# A minibinder against the helical face of a phage gp6-like connector

The surface covered by the binder is largely helical, with leucines, methionines and aromatic rings bordered by charged side chains, most of them positive. It belongs to the phage gp6-like head-tail connector protein from Bacillales. The binder has 91 residues and meets this face mainly through helix 4, with support from helices 1 and 3.

Target sequence: MPLNMDLLKKYLRIDGSEDDDILALLVESAKKDLMDSGVPEPVGGFVDQRYDLLIMLHVGMYYENRDSTVNVEKFNTMYQNLLLKLKSR

Starting binder: SMSKKEYFEKFGELVSRGINAYAKEEPEEDVRELIREAMEAAGKFVEKVEDEEAEEFYEKERAYVKEEIEKDLPFALFILLYMYGMLEDYA

A model of the two together, with the target as the first chain:
Amino acid sequence: MPLNMDLLKKYLRIDGSEDDDILALLVESAKKDLMDSGVPEPVGGFVDQRYDLLIMLHVGMYYENRDSTVNVEKFNTMYQNLLLKLKSR
Amino acid sequence: SMSKKEYFEKFGELVSRGINAYAKEEPEEDVRELIREAMEAAGKFVEKVEDEEAEEFYEKERAYVKEEIEKDLPFALFILLYMYGMLEDYA
Repeated sequence: MPLNMDLLKKYLRIDGSEDDDILALLVESAKKDLMDSGVPEPVGGFVDQRYDLLIMLHVGMYYENRDSTVNVEKFNTMYQNLLLKLKSR
Repeated sequence: SMSKKEYFEKFGELVSRGINAYAKEEPEEDVRELIREAMEAAGKFVEKVEDEEAEEFYEKERAYVKEEIEKDLPFALFILLYMYGMLEDYA
């Protein structure tokens, strides 16, 4: 799956494009953080669905604009498990 | 009958279709049906894997999807993506 900004925005409950510049900065920051943790961005336009999901989860945790139905524990578990899997590659 | 690999590929295709349907604002019940079909494909994949850890993982995540499919479609889709990434090494 390629990175899907529409899904991410719907998950974060963001309407419209007002925050698009901030979201783009958060995506780039997440890429740098993952690289520093040993998980580099796929090269040559290759799509890695686990990497893209890590980016979306990273941005989501930072943005923190979620309603009370979000299972924060589950959200973090998905991130940590995927991170460990990709770091061990 | 389909192979282990073919079921995993079907699972990934249905996940992709569900995400695209949701992003294009197709009716939510159509998205729910795609999620259910994806879960069925993942279940058949796990049956063919025959690994206790994969079965335990699938059943735990299936419980979350059943809860979220009615109240939080994008979160249910995130769980499907997570399952795809975690089960890929069994394919």

Every complex here is a computed model, and every outcome is a prediction rather than a measurement. Each candidate is made from the best design so far, the incumbent, and compared with it. Swaps are always in the binder, and target residues are labelled as such.

## Helix 4 and the target's C-terminal region

Swapping M to L at position 86 is expected to leave binding about as it is. Methionine rests against target N81, L82 and K85. Leucine keeps the latter two, while binder G85 loses its backbone hydrogen bond to target R50. Another nonpolar side chain seems adequate here, but the starting design remains the incumbent.

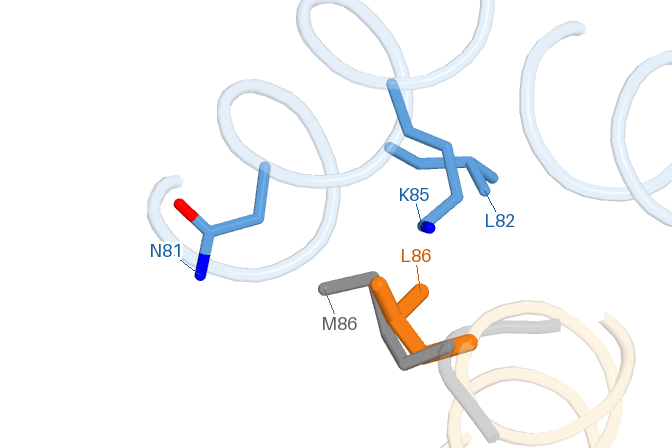
M to L at position 86, with the old side chain gray, the new one orange, and target N81, L82 and K85 blue. The close-ups each come from a single predicted structure, whose polar contacts are dashed; only those that persist from model to model count as bonds in the text.

The next candidate combines F to Y at position 75 with Y to M at position 82. Predicted affinity worsens greatly. In the incumbent, binder F75 lies against target Y11, N71, K74 and M78, while binder Y82 meets target M78, N81 and L82 and hydrogen bonds to that asparagine. The candidate cannot be placed reliably, so neither swap can be singled out, and both are dropped.

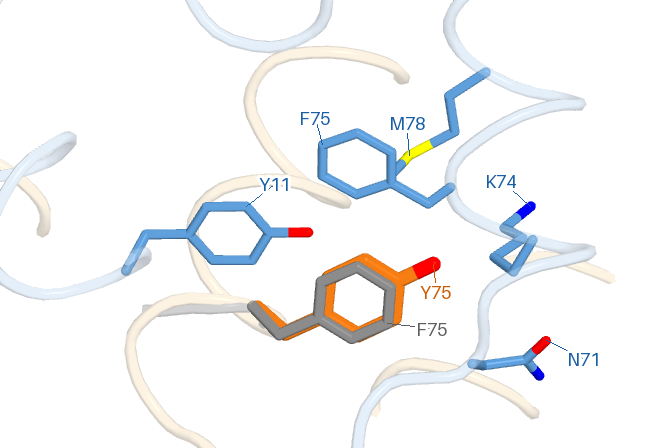
F to Y at position 75, overlaid on the incumbent's pose beside target Y11, N71, K74, F75 and M78.

On its own, Y to V at position 82 sharply reduces predicted affinity. No dependable binding arrangement emerges. Valine is short and has no hydroxyl, so it probably replaces neither the ring's packing nor the hydrogen bond to target N81. Tyrosine stays.

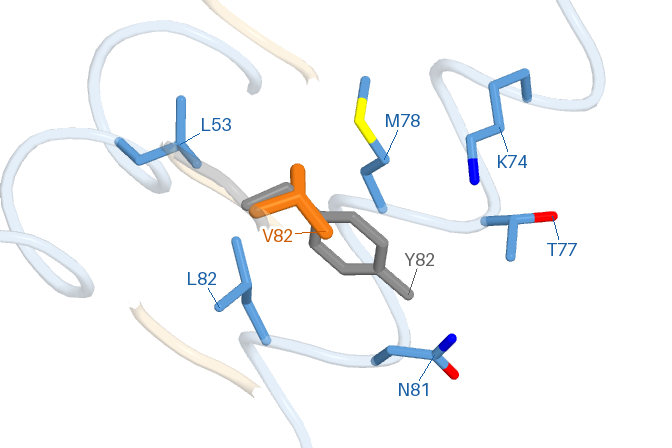
Y to V at position 82, overlaid on the incumbent's pose near target M78, N81 and L82.

## The charged edges

Swapping A to L at position 23 is expected to improve binding greatly. The alanine, in helix 1, only grazes target N4, D6 and K10, whereas leucine settles against target D6. Elsewhere, binder D72 gains contact with target Y11, while binder Y22 and Y82 lose target L7 and L82, respectively. The larger side chain plausibly fills space that alanine leaves open. This candidate becomes the incumbent.

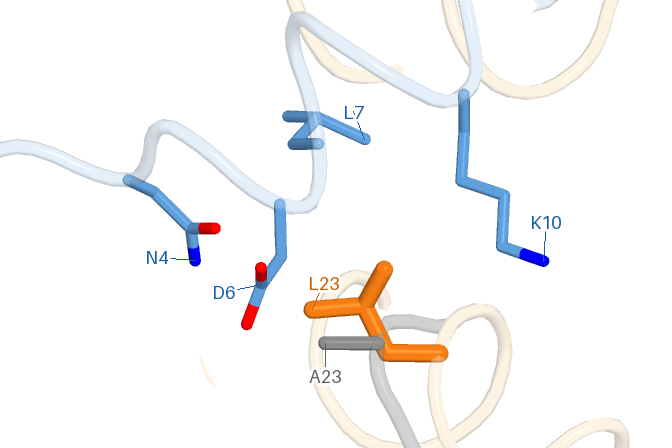
A to L at position 23, beside target N4, D6, L7 and K10.

Next comes D to E at position 89. Predicted affinity falls steeply. The aspartate forms salt bridges with target R50 and K85, but with glutamate the binder's placement is uncertain. Since the charge is unchanged, the extra methylene may spoil the geometry of those pairings. Aspartate is retained.

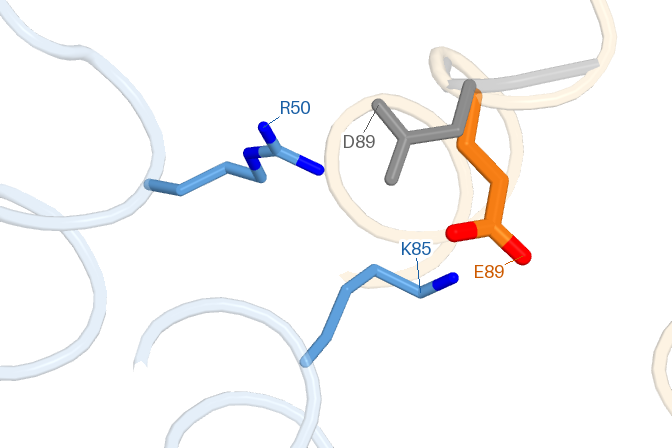
D to E at position 89, overlaid on the incumbent's pose with target R50 and K85.

## The nonpolar core

Together, E to D at position 25 and F to I at position 78 enhance predicted affinity. Either acid at loop position 25 only brushes target K10. Binder F78 contacts target L7, L8, Y11, L53, M56 and F75, and isoleucine keeps all but L8 and L53. Binder L23 and P74 both gain contact with target K10. A smaller core residue may let its neighbors sit closer, although neither swap is tested alone. Both enter the incumbent.

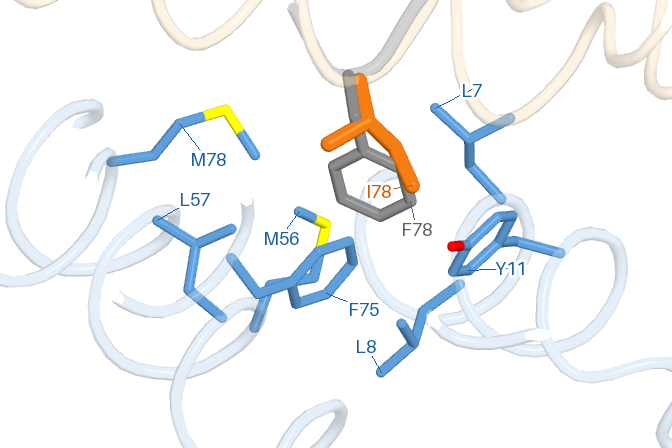
F to I at position 78, among target L7, L8, Y11, M56 and F75.

Pairing P to F at position 74 with Y to M at position 82 is expected to weaken binding greatly. Phenylalanine keeps proline's contacts with target K10 and Y11 and adds target L7 and F75. Methionine meets target L53, M78 and L82 but gives up target N81 and its hydrogen bond. Target K74 trades binder E61 and Y64 for salt bridges with binder E68 and D72, and binder I19 leaves target L7. The new contacts apparently fail to repay those lost, and the incumbent stands.

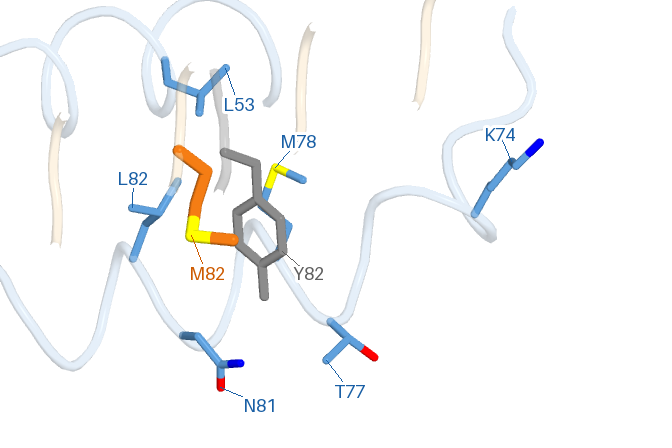
Y to M at position 82, near target L53, M78, N81 and L82.

## Helix 3 and the turn into helix 4

The swap of Y to R at position 64 reduces predicted affinity. The tyrosine lies against target K74, whereas arginine scarcely reaches target K74 and M78. The salt bridge from binder E61 to that lysine also disappears, although binder D25 gains one to target K10. A positive side chain is probably a poorer neighbor for lysine than an aromatic ring is. The swap is discarded.

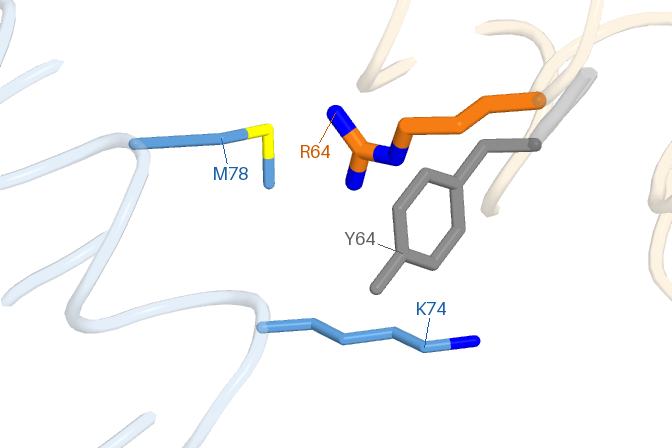
Y to R at position 64, with target K74 and M78.

Another candidate carries Y to F at position 64 and D to E at position 72. Predicted affinity is roughly maintained. Phenylalanine preserves the contact with target K74, suggesting that the ring matters more than its hydroxyl. Glutamate keeps aspartate's contact with target Y11 and adds a salt bridge to target R13. Such bridges often yield little when exposed to water, which may apply here. The incumbent is unchanged.

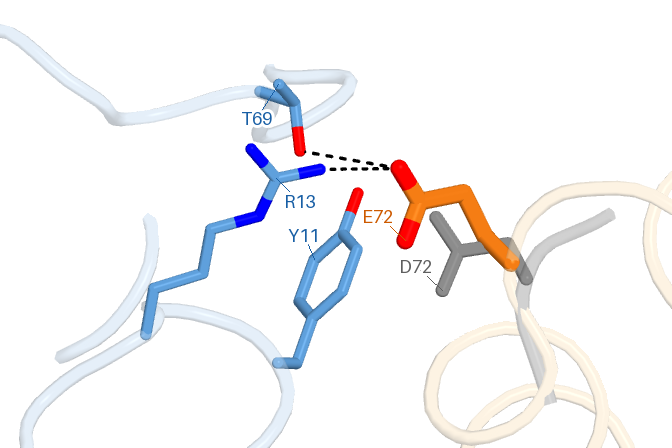
D to E at position 72, near target Y11, R13 and T69.

Swapping P to N at position 74 is expected to weaken binding. Proline sits against target K10 and Y11. Asparagine touches target L7 and Y11 and hydrogen bonds to that leucine's backbone, while binder D72 loses target Y11. The new bond may not offset the cost of burying an amide or losing proline's rigidity early in helix 4. Proline stays.

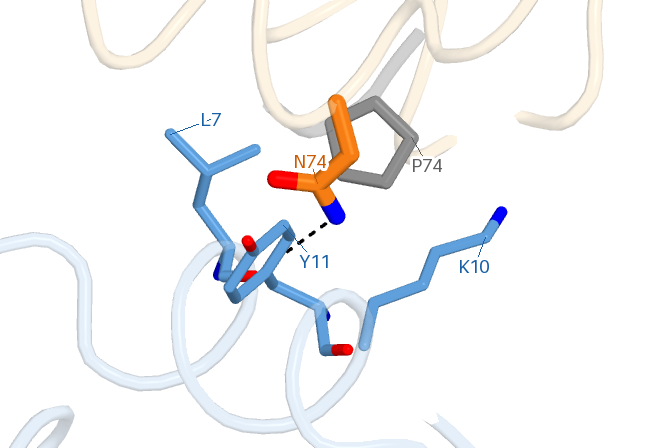
P to N at position 74, beside target L7, K10 and Y11.

The following candidate joins E to D at position 61 with F to I at position 75. Predicted affinity drops sharply. The shorter acid loses the salt bridge to target K74, which pairs with binder E67 and E68 instead. Binder F75 spans target Y11, N71, K74 and F75, but isoleucine reaches only the last of these. Lost reach at either position could be responsible, and neither swap is kept.

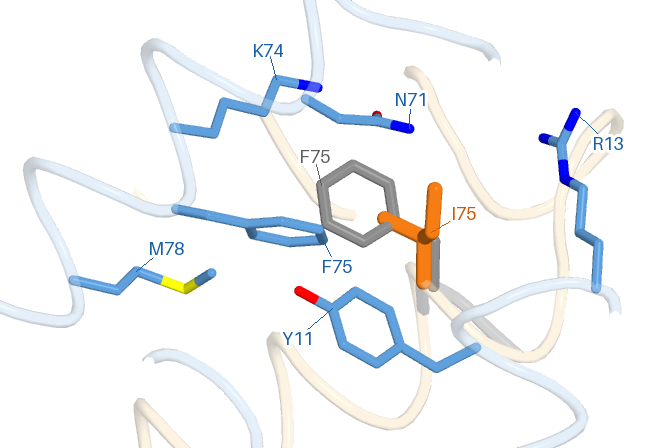
F to I at position 75, among target Y11, N71, K74 and F75.

## Contacts along helices 1 and 4

Combining L to F at position 23 with M to Q at position 86 greatly reduces predicted affinity. In the incumbent, L23 fits against target L3, D6 and K10, and M86 against target N81, L82 and K85. The ring may crowd its site, or glutamine may be too polar, but the modeled complex is too uncertain to tell. Both swaps are set aside.

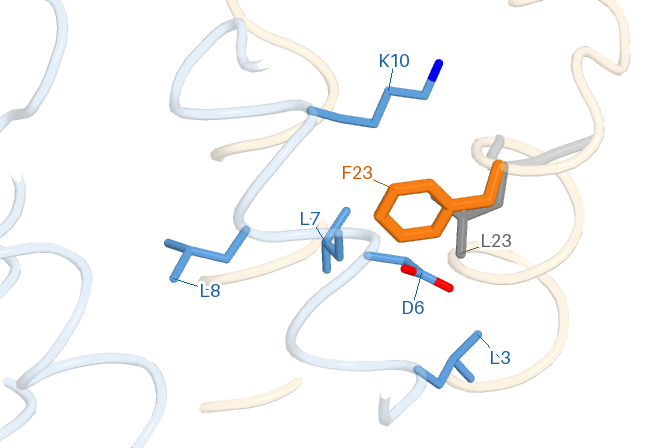
L to F at position 23, overlaid on the incumbent's pose near target L3, D6, L7 and K10.

Swapping Y to F at position 82 along with E to W at position 88 is expected to weaken binding severely. The candidate has no well-defined placement. Chemically, phenylalanine lacks the hydroxyl for bonding to target N81, and tryptophan cannot reproduce glutamate's salt bridge to target R50. Either loss could matter, and the incumbent holds.

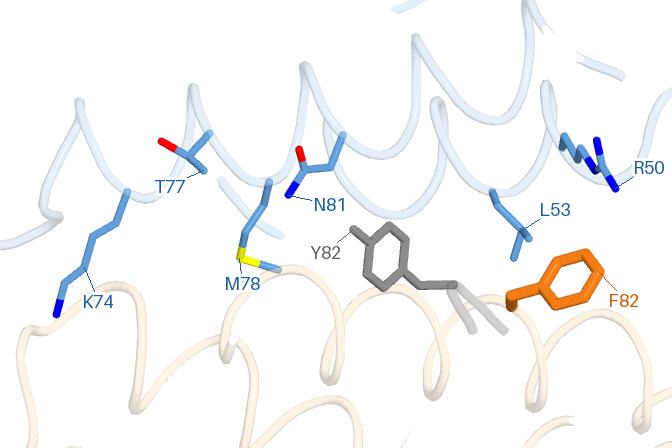
Y to F at position 82, near target R50, T77, M78 and N81.

Next are I to F at position 19 and M to H at position 86. Predicted affinity is much worse. Binder I19 covers target L3 and L7, while binder M86 lies along target N81, L82 and K85. Rigid rings may fit these sites poorly, though the new contacts cannot be assigned with confidence. Neither swap carries forward.

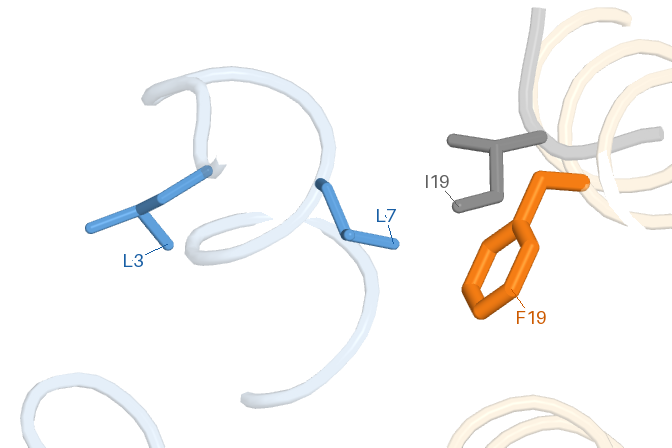
I to F at position 19, beside target L3 and L7.

The combination of D to N at position 72 and Y to A at position 82 strongly reduces predicted affinity. The first swap removes a charge beside target Y11, and the second removes the side chain that meets target M78 and N81. The binder's position is unresolved. The earlier valine result makes tyrosine loss a likely cause, without clearing the other swap. Both are dropped.

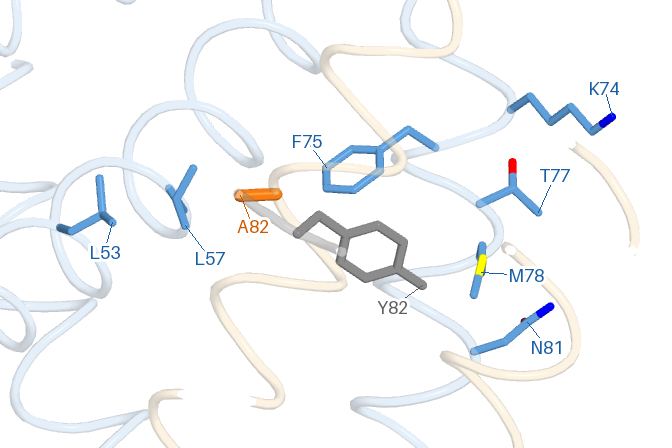
Y to A at position 82, near target L53, T77, M78 and N81.

Swapping Y to T at position 22 is expected to leave binding essentially unchanged. Tyrosine leans on target K10, which threonine only skims. That lysine also loses binder L23 but gains a salt bridge with binder D25, so the changes may balance. The incumbent is retained.

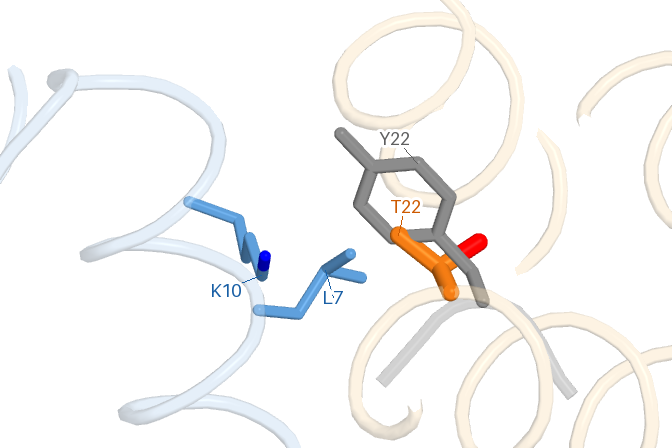
Y to T at position 22, with target L7 and K10.

## The interface as a whole

The best design carries A to L at position 23, E to D at position 25 and F to I at position 78. It is predicted to bind far better than the start, and its interface is modeled with confidence.

Final binder: SMSKKEYFEKFGELVSRGINAYLKDEPEEDVRELIREAMEAAGKFVEKVEDEEAEEFYEKERAYVKEEIEKDLPFALIILLYMYGMLEDYA

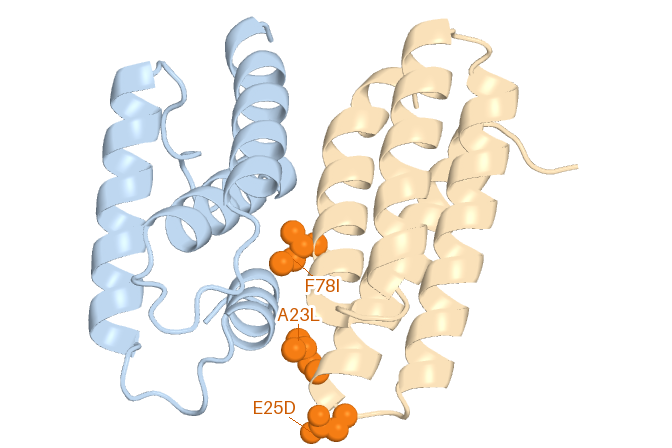
The final complex, with the target pale blue, the binder pale orange, and side chains that differ from the start as orange spheres.

The predictions favor a nonpolar stripe on helix 4, where binder P74, F75, L77, I78 and L81 cover target L7, Y11, L53, M56 and F75. Helix 1 extends it with I19 and with leucine rather than alanine at position 23. Tyrosine is the consistent preference at position 82, where it packs and hydrogen bonds to target N81. Every candidate lacking it fares far worse, though only valine is tested alone.

Around this core, the favored design answers target K74 with binder E61 and an aromatic ring at position 64, and target R50 and K85 with the acidic pair E88 and D89. Position 86 accepts methionine or leucine, and position 22 tyrosine or threonine. The predictions argue against glutamate at 89, arginine at 64 and asparagine at 74. Less certainly, because the swaps come in pairs, they also discourage replacing binder F75 or placing rings at positions 19, 23, 74, 86 and 88.